# Reading a minibinder interface, edit by edit

The target is a pyridoxamine 5'-phosphate oxidase N-terminal domain-containing protein from Actinomycetota.

Target sequence: MTPALAASAFDSLRLDAVPDQEALRRAYELPSDAAVRKQMTELTEQTRRLIGCSSLVLVASVDAEGNCDVSPRGGPAGFVAVLDARTVAIPDATGNKRLDTLQNVIATGRAGLLFVIPGRTTTLRVNGRACVSTRPELLSQLTAVGKPPASALVLGIEEVYPHCPRRCCAAGPGSPSSGCPRTPSPPPPR

Starting minibinder sequence: GKTEEEYWEIYYEMQERVAKKLVEMLIAIMASEEGSPEYEANEEAFYQFDAAASRLYAEMAEAIQNGDPEAFERAYAEAERLLQ

Backbone model:
């Protein structure tokens, strides 16, 4: 990359970036036998309920050249359908406004999701393989009200990461209006 | 008047506007110091906004299904006020 002689700060900093995972472990002084954390690979009843409470999901995608994109999708709580323990579907009812995400998924077959849970600091990350479907039976199933969406972003789940604030939120009952869990008051530090 | 299909398009466009507002409110939460009164107020505002939007979605959808444009316009006007 040499379109100009002046280097950006990024170009300069990249020259001595951390080159591999072993160097990263050394920089953090982690032992070489640091435990590999097991990731959940499918939804549980609790994570299905969290998805059912979410009215906002952020969708990460990447094109064939590695350019990243992140876009929000919203709707009534539970607008993202859980088709089974390893499959979710996001309807695209507005059509052309989100074509960049759909084009990226077609090109690379991958996506990442960050579900935002209203009234909680808990988020849920779900990553995996992805495709775009126009199958009429699926689109009909995704039609809560009104007309079918134009397409659906379908994600085959490979990784699930529930994220609680510094303390895991083993929260009590959800919102009275939706049955969704409510964010508890933050505990004091310590 | 508008067709049923045109009302559903307006309904889905409102969902998109609400999602954008939720992102702004999430940013406000993240920009405040955890445990501060501002943080707690921003979390409460997020929750109340989402709950109100959820009720208005149901009212707009029911109005369309019942062929009731006055009920739709009333719920839509309230959603517009919520977005301001």
């Amino acid at each position: 990359m040499t379109p100009a002689l002046a280097a950006s700060a990024f170009d300069s900093l990249r020259l001595d970036a951390v080159p591999d995972q072993e160097a990263l472990r050394r920089a953090y002084e982690l032992p070489s036998d640091a435990a590999v954390r097991k990731q959940m690979t499918e939804l549980t009843e609790q994570t299905r309920r969290l998805i059912g409470c979410s009215s906002l999901v952020l969708v990460a995608s990447v094109d064939a050249e590695g350019n990243c994109d992140v876009s929000p999708r919203g709707g009534p709580a539970g607008f993202v359908a859980v088709l089974d323990a390893r499959t979710v579907a996001i309807p695209d009812a507005t059509g052309n406004k989100r074509l960049d995400t759909l084009q990226n998924v077609i090109a690379t077959g991958r996506a990442g999701l960050l579900f935002v849970i209203p009234g909680r600091t808990t988020t849920l990350r779900v990553n995996g393989r992805a495709c775009v479907s126009t199958r009429p039976e699926l689109l009909s199933q995704l039609t809560a009200v009104g007309k079918p969406p134009a397409s659906a972003l379908v994600l085959g789940i490979e990784e699930v990461y529930p994220h609680c604030p510094r303390r895991c939120c083993a929260a009590g009952p959800g919102s009275p209006s939706s049955g969704c869990p409510r964010t508890p008051s933050p505990p004091p530090p310590r | 008047g508008k067709t049923e299909e045109e009302y559903w398009e307006i309904y889905y466009e409102m969902q998109e506007r609400v999602a954008k507002k939720l992102v702004e409110m999430l940013i406000a939460i993240m920009a405040s110091e955890e445990g501060s009164p501002e943080y707690e107020a921003n979390e409460e505002a997020f929750y109340q906004f989402d709950a109100a939007a959820s009720r208005l979605y149901a009212e707009m959808a029911e109005a369309i299904q019942n062929g009731d444009p006055e009920a739709f316009e009333r719920a839509y006007a309230e959603a517009e006020r919520l977005l301001q």

Every structure and binding effect described here is computed, and none is measured.

## Side chains along helix 1

What happens when L22Y puts an aromatic ring in place of a leucine on the binder's first helix? The candidate ranks worse than the starting design, which remains the baseline. Leu22 rests against the target's Leu56, whereas the tyrosine version yields no reliable model of the complex. The larger, more polar side chain may fit this hydrophobic spot poorly.

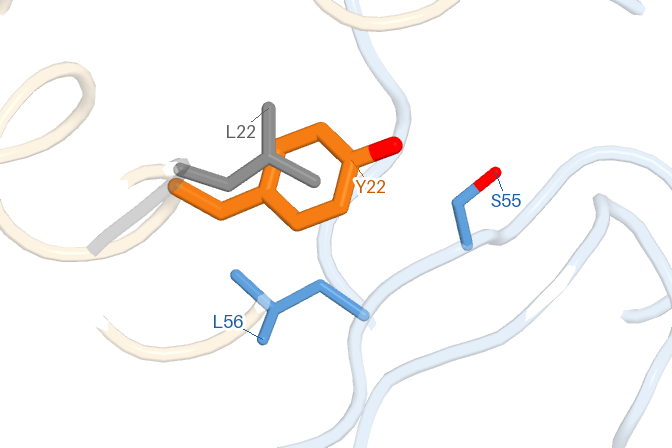
L22Y near target Ser55 and Leu56, with the old side chain in gray, the new one in orange and target residues in blue. Here and below, any dashes link polar atoms that lie close in one sampled model; some don't hold up in repeat predictions, and the text doesn't count them.

How much does one hydroxyl group matter when Y11F removes it, earlier on the same helix? The edit is predicted to be damaging and is dropped. The binder's Tyr11 lies against target Val145, but with phenylalanine the binder cannot be placed with confidence. Since the ring is retained, that contact does not explain the result.

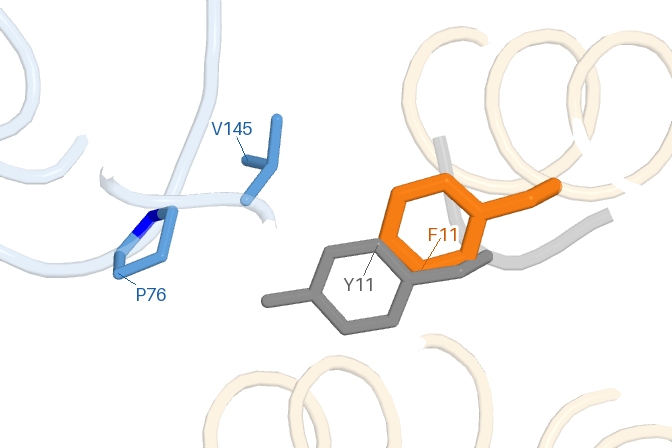
Y11F beside target Pro76 and Val145.

## The early turns of helix 2

What does E44Y do by exchanging a charge for a ring on the second helix? It is predicted to be harmless but no help, so the baseline stays. Neither Glu44 nor Tyr44 keeps a lasting contact with the target, which probably explains why such different side chains fare alike.

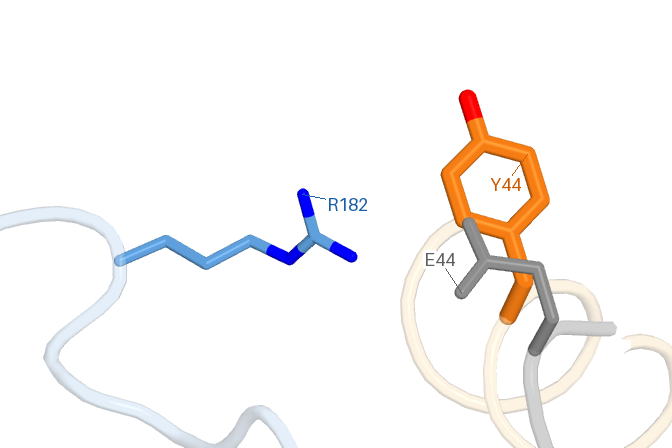
E44Y shown with target Arg182.

And if Y39F takes the hydroxyl from a tyrosine on this helix? Predicted affinity is about the same, and the edit is not kept. Either ring only grazes the target's Thr121. Compare binder position 11: the same chemical edit can have different consequences in different surroundings.

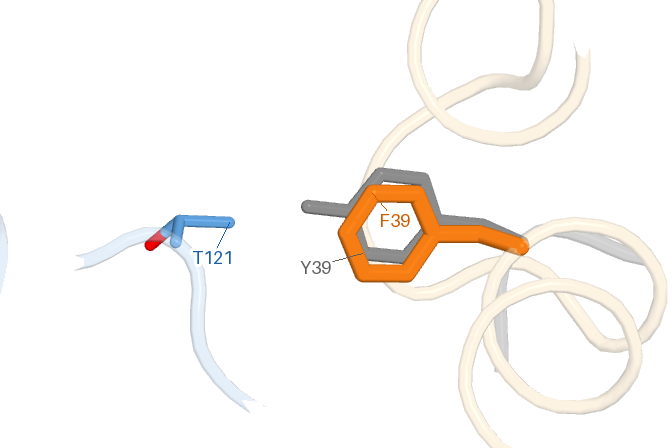
Y39F next to target Thr121.

## Facing the target's loops

What comes of W8Y, which gives helix 1 a smaller aromatic residue? It is predicted to be tolerated, leaving the baseline unchanged. The binder's Trp8 covers Val145 and Gly146 in a target loop, and tyrosine does so too. A single ring seems sufficient for that surface.

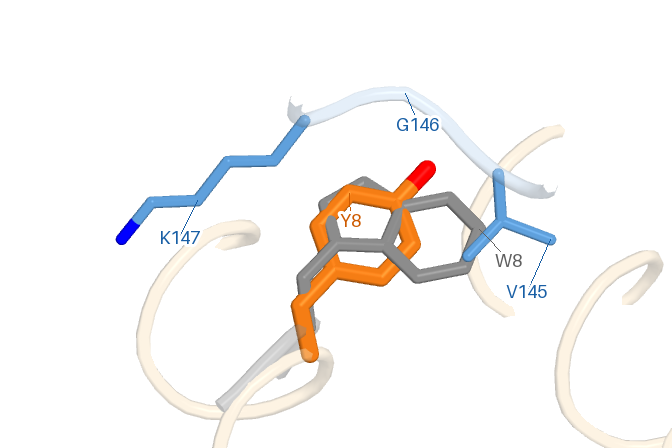
W8Y alongside target Val145, Gly146 and Lys147.

How does helix 2 respond to E44K+Y47L, a charge reversal combined with the loss of a ring? The candidate ranks about level with the baseline, and neither edit is carried forward. Binder position 44 still has no stable partner. Leu47 keeps the tyrosine's contacts with target Pro118 and Gly119 while losing the one with Arg182, suggesting that an aliphatic side chain can serve here.

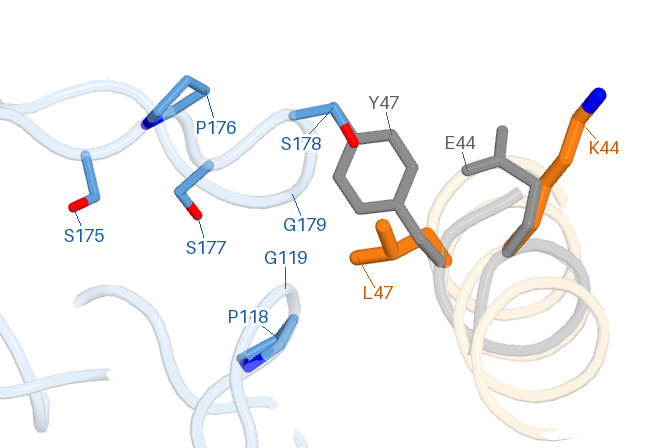
E44K+Y47L with target Pro118, Gly119 and the stretch from Ser175 to Gly179.

What changes when S54Q lengthens a polar side chain farther along helix 2? Predicted affinity is higher, and this candidate becomes the baseline. The binder's Ser54 has no consistent contact, but Gln54 hydrogen-bonds to the backbone of target Gly75 and Ala77 and lies against Pro76. Glutamine's amide can both donate and accept hydrogen bonds, and the extra length probably brings it within reach of the loop.

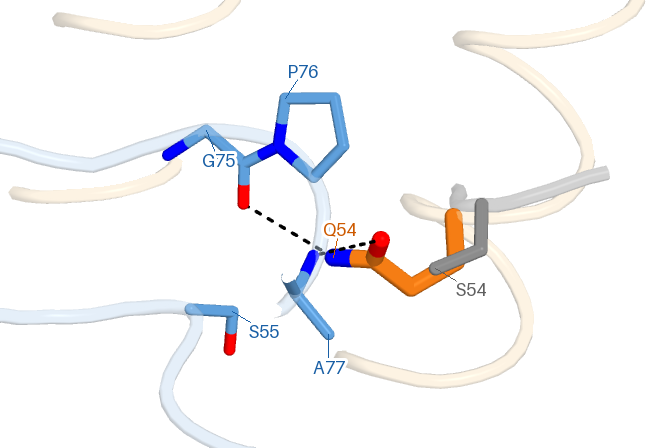
S54Q with target Ser55, Gly75, Pro76 and Ala77.

One turn back, what follows when D50L makes an acidic position hydrophobic? The calculation disfavors it, and aspartate stays. The binder's Asp50 touches target Pro118 and hydrogen-bonds to Ser55, while leucine keeps only the Pro118 contact. Binder Gln54 picks up a bond to Ser55, but binder Phe46 loses touch with target Val116. The substitute bond apparently does not make up for the losses.

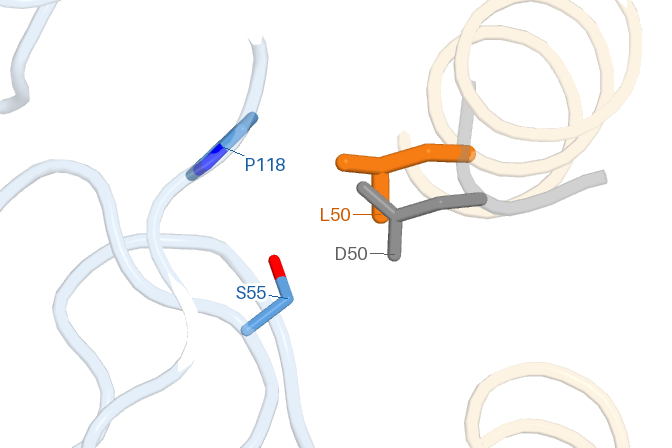
D50L beside target Ser55 and Pro118.

## Back along helix 1

What about Y11Q, which is polar but has no ring? This candidate ranks worse and is set aside. Glutamine gives up the tyrosine's contact with target Val145, although binder Tyr39 now settles against target Thr121. With phenylalanine also disfavored, position 11 may need the ring and hydroxyl together, though no partner for the hydroxyl is evident.

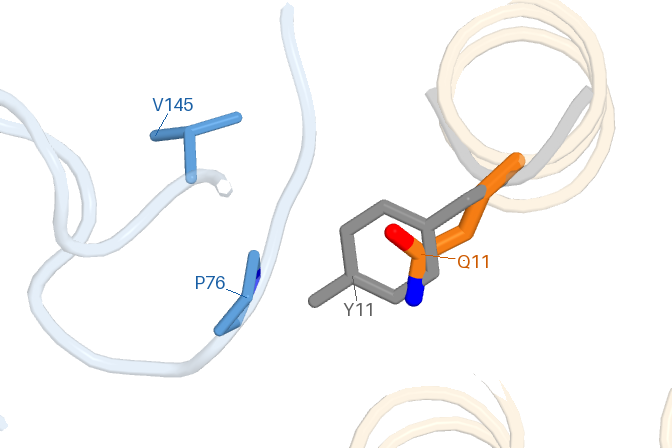
Y11Q near target Pro76 and Val145.

Does the sign of a charge matter when K20E reverses it on helix 1? The edit is predicted to be advantageous and joins the baseline. The binder's Lys20 only brushes target Pro72, whereas Glu20 forms a salt bridge with target Arg98. An acid complements that arginine where a lysine might be repelled. A salt bridge also appears between binder Glu44 and target Arg182, so the benefit may not be wholly local.

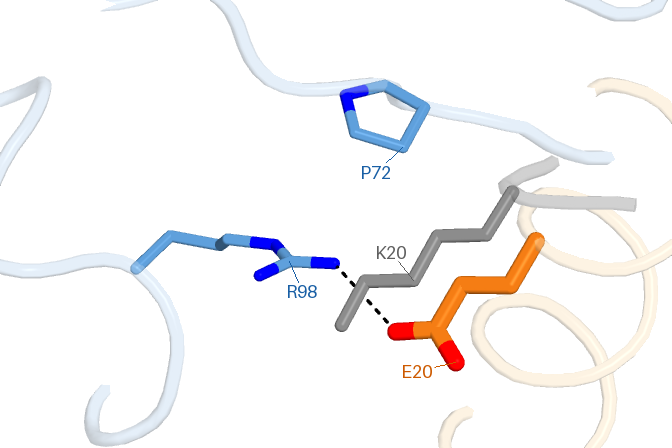
K20E with target Pro72 and Arg98.

## The Pro118 patch and the outer edges

What happens when F46M trades a rigid ring on helix 2 for a flexible chain? It ranks better, giving a new baseline. The binder's Phe46 meets target Val116 and Pro118, while Met46 meets Pro118 and Gly119, and binder Leu22 now reaches Pro118 too. Several contacts fade: binder Glu16 with target Thr94, binder Tyr47 with target Gly119, and the Glu44 salt bridge. Methionine may mold to this loop well enough to outweigh them.

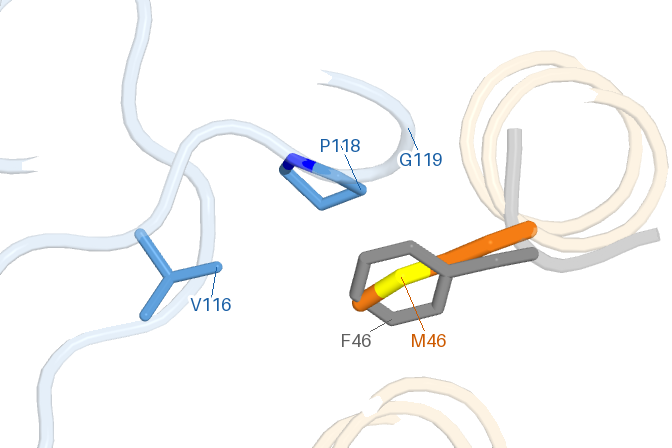
F46M against target Val116, Pro118 and Gly119.

How does E5K+D50V fare, taking an acid from each helix? Predicted affinity is far lower, and the pair is rejected. In the baseline, binder Glu5 forms a salt bridge with target Lys147 and binder Asp50 bonds to target Ser55. The candidate has no trustworthy bound arrangement to compare. Lysine could repel Lys147, and valine's side chain cannot hydrogen-bond, but their shares of the damage cannot be separated.

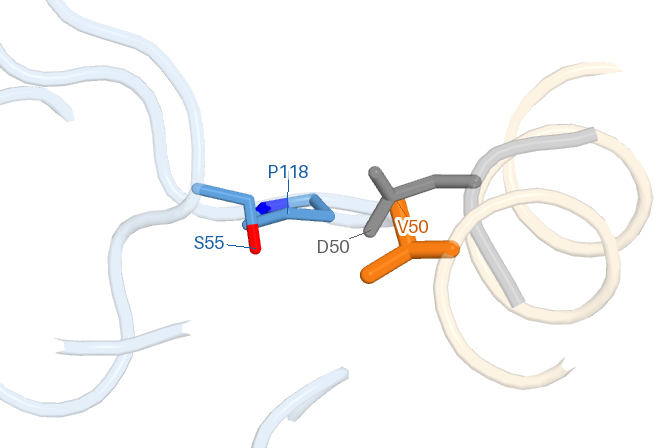
The D50V edit near target Ser55 and Pro118.

What does Q65D accomplish by adding an acid late in helix 2? The ranking hardly moves, so glutamine is retained. The binder's Gln65 only skims target Val145, and aspartate has no persistent contact. Elsewhere, binder Glu44 regains its bridge to target Arg182, and binder Glu5 fits less closely against target Lys147. Position 65 appears peripheral.

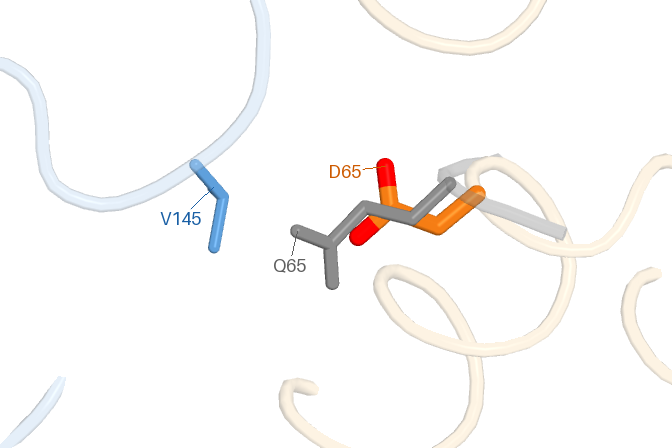
Q65D shown with target Val145.

Does W8Y behave any differently on the present baseline? Again it is predicted to be harmless, and tryptophan stays. Tyrosine preserves the contacts with target Val145 and Gly146, this time adding a hydrogen bond to the Gly146 backbone. An extra bond need not bring a net gain, perhaps because both partners must give up bonds to water.

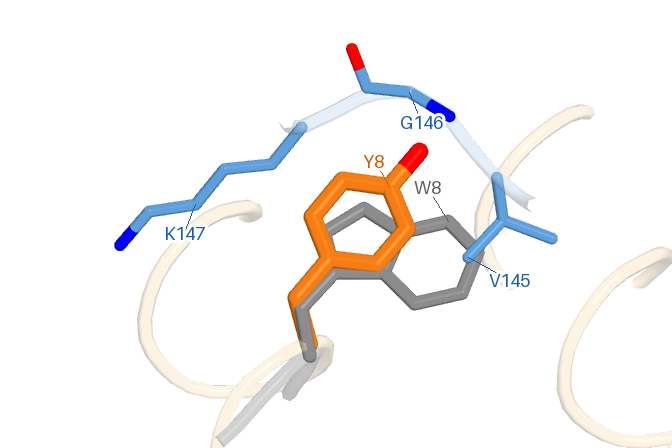
W8Y by the target loop containing Val145, Gly146 and Lys147.

## Helix 1, from Leu22 toward the amino terminus

What is the effect of L22F, which offers a ring without tyrosine's hydroxyl? It is strongly disfavored by the calculation, and leucine remains. Phe22 still touches target Leu56 and Pro118, but binder Val23 loses Leu56 and binder Gln54 loses its bond to target Gly75. A new salt bridge from binder Glu13 to target Lys97 does not compensate. Both aromatic edits here suggest a problem of size or shape, with this ring perhaps nudging the binder out of position.

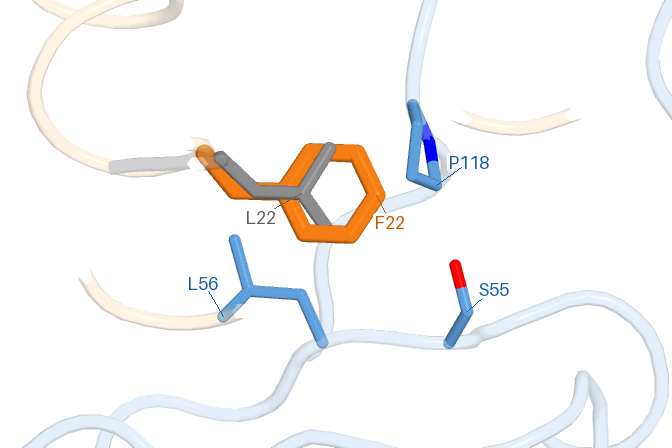
L22F among target Ser55, Leu56 and Pro118.

What happens when E5S+E9D shortens two side chains a turn apart? The pair is predicted to be helpful, and both edits enter the baseline. The salt bridge to target Lys147 passes from binder position 5 to Asp9, whose predecessor only grazes target Thr94, while Ser5 hydrogen-bonds to the same lysine. Binder Trp8 now leans on Lys147, and binder Tyr12 bonds to its backbone. This fuller network plausibly explains the gain, though neither edit can be credited alone.

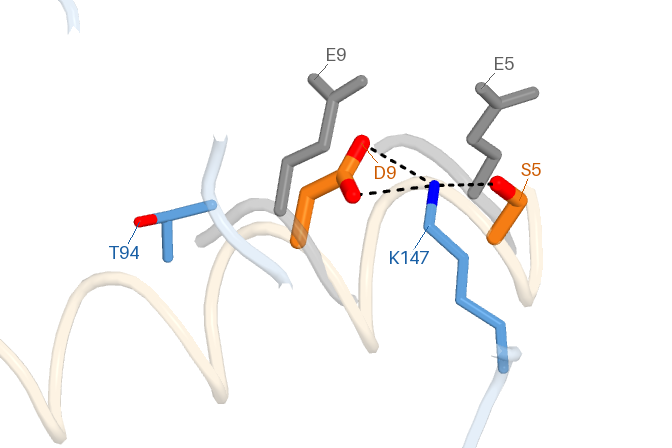
E5S+E9D with target Thr94 and Lys147.

## The middle of the interface

How does helix 2 take to the cyclic side chain introduced by D50P? The candidate ranks far worse and is discarded. Proline still touches target Pro118 but lacks aspartate's bond to target Ser55. Binder Gln54 also loses its bond to target Gly75, although binder Tyr11 gains contact with target Val145. The missing Ser55 bond echoes D50L, and proline, having no backbone amide hydrogen, may distort the helix as well.

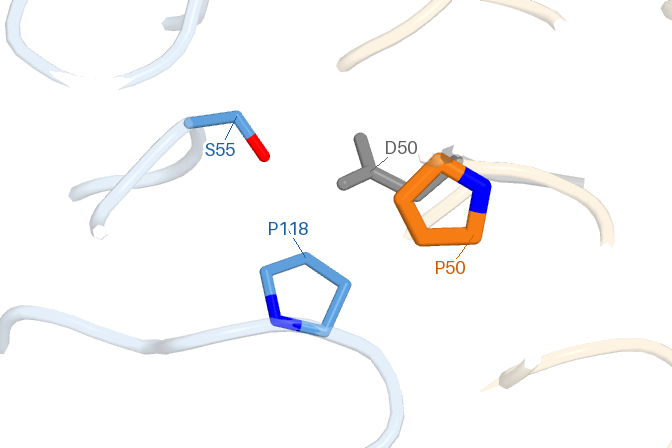
D50P next to target Ser55 and Pro118.

What results when V23A+Y57M trims a side chain on each helix? The combination is predicted to be very harmful, so the baseline holds. The binder's Val23 nestles against target Leu56 and Pro72, whereas alanine scarcely reaches them or Leu58. Binder Tyr57 covers target Gly75 and Pro76, but methionine finds no lasting contact, and binder Gln54 loses its bond to target Ala77. New contacts from binder Gln15, Ala19 and Leu26 do not rescue the candidate. Lost packing is a likely cause, but either edit could dominate.

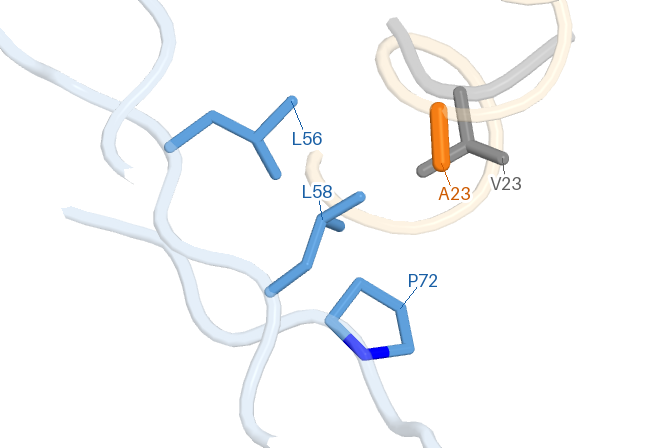
The V23A edit with target Leu56, Leu58 and Pro72.

## The interface as a whole

The best design carries S54Q+K20E+F46M+E5S+E9D. It ranks far better than the start, and its interface is predicted with confidence.

Final sequence: GKTESEYWDIYYEMQERVAEKLVEMLIAIMASEEGSPEYEANEEAMYQFDAAAQRLYAEMAEAIQNGDPEAFERAYAEAERLLQ

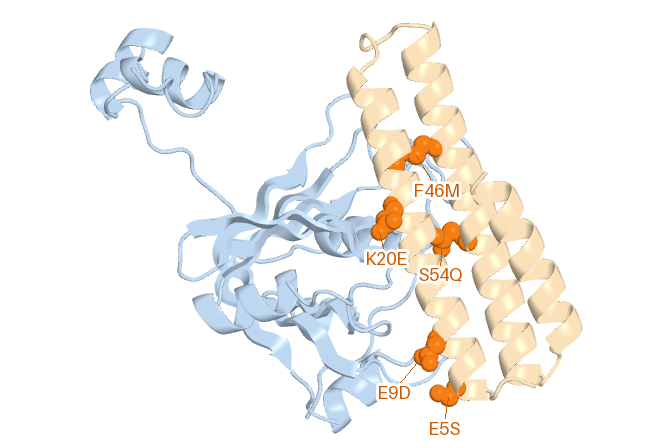
The whole final complex, with the target in pale blue, the binder in pale orange and side chains that differ from the start as orange spheres.

So what does this target want? Around its Leu56, Pro72 and Pro118, the predictions favor nonaromatic hydrophobic side chains: the binder's Leu22, Val23 and Met46. Beside these, they favor Asp50 bonding to target Ser55, and Gln54 reaching the backbone of the target's Gly75 to Ala77 loop, which binder Tyr57 also covers.

At the target's Val145 to Lys147 loop, they favor an aromatic residue at binder position 8, with Ser5, Asp9 and Tyr12 gathered around the lysine. Binder Tyr11 and Glu20 are also preferred, although neither shows a steady contact in the final model. Binder positions 39, 44, 47 and 65 tolerate the edits tried.

The predictions argue against rings at binder position 22, phenylalanine or glutamine at 11, nonpolar residues at 50 (proline included), and trimming Val23 and Tyr57 together.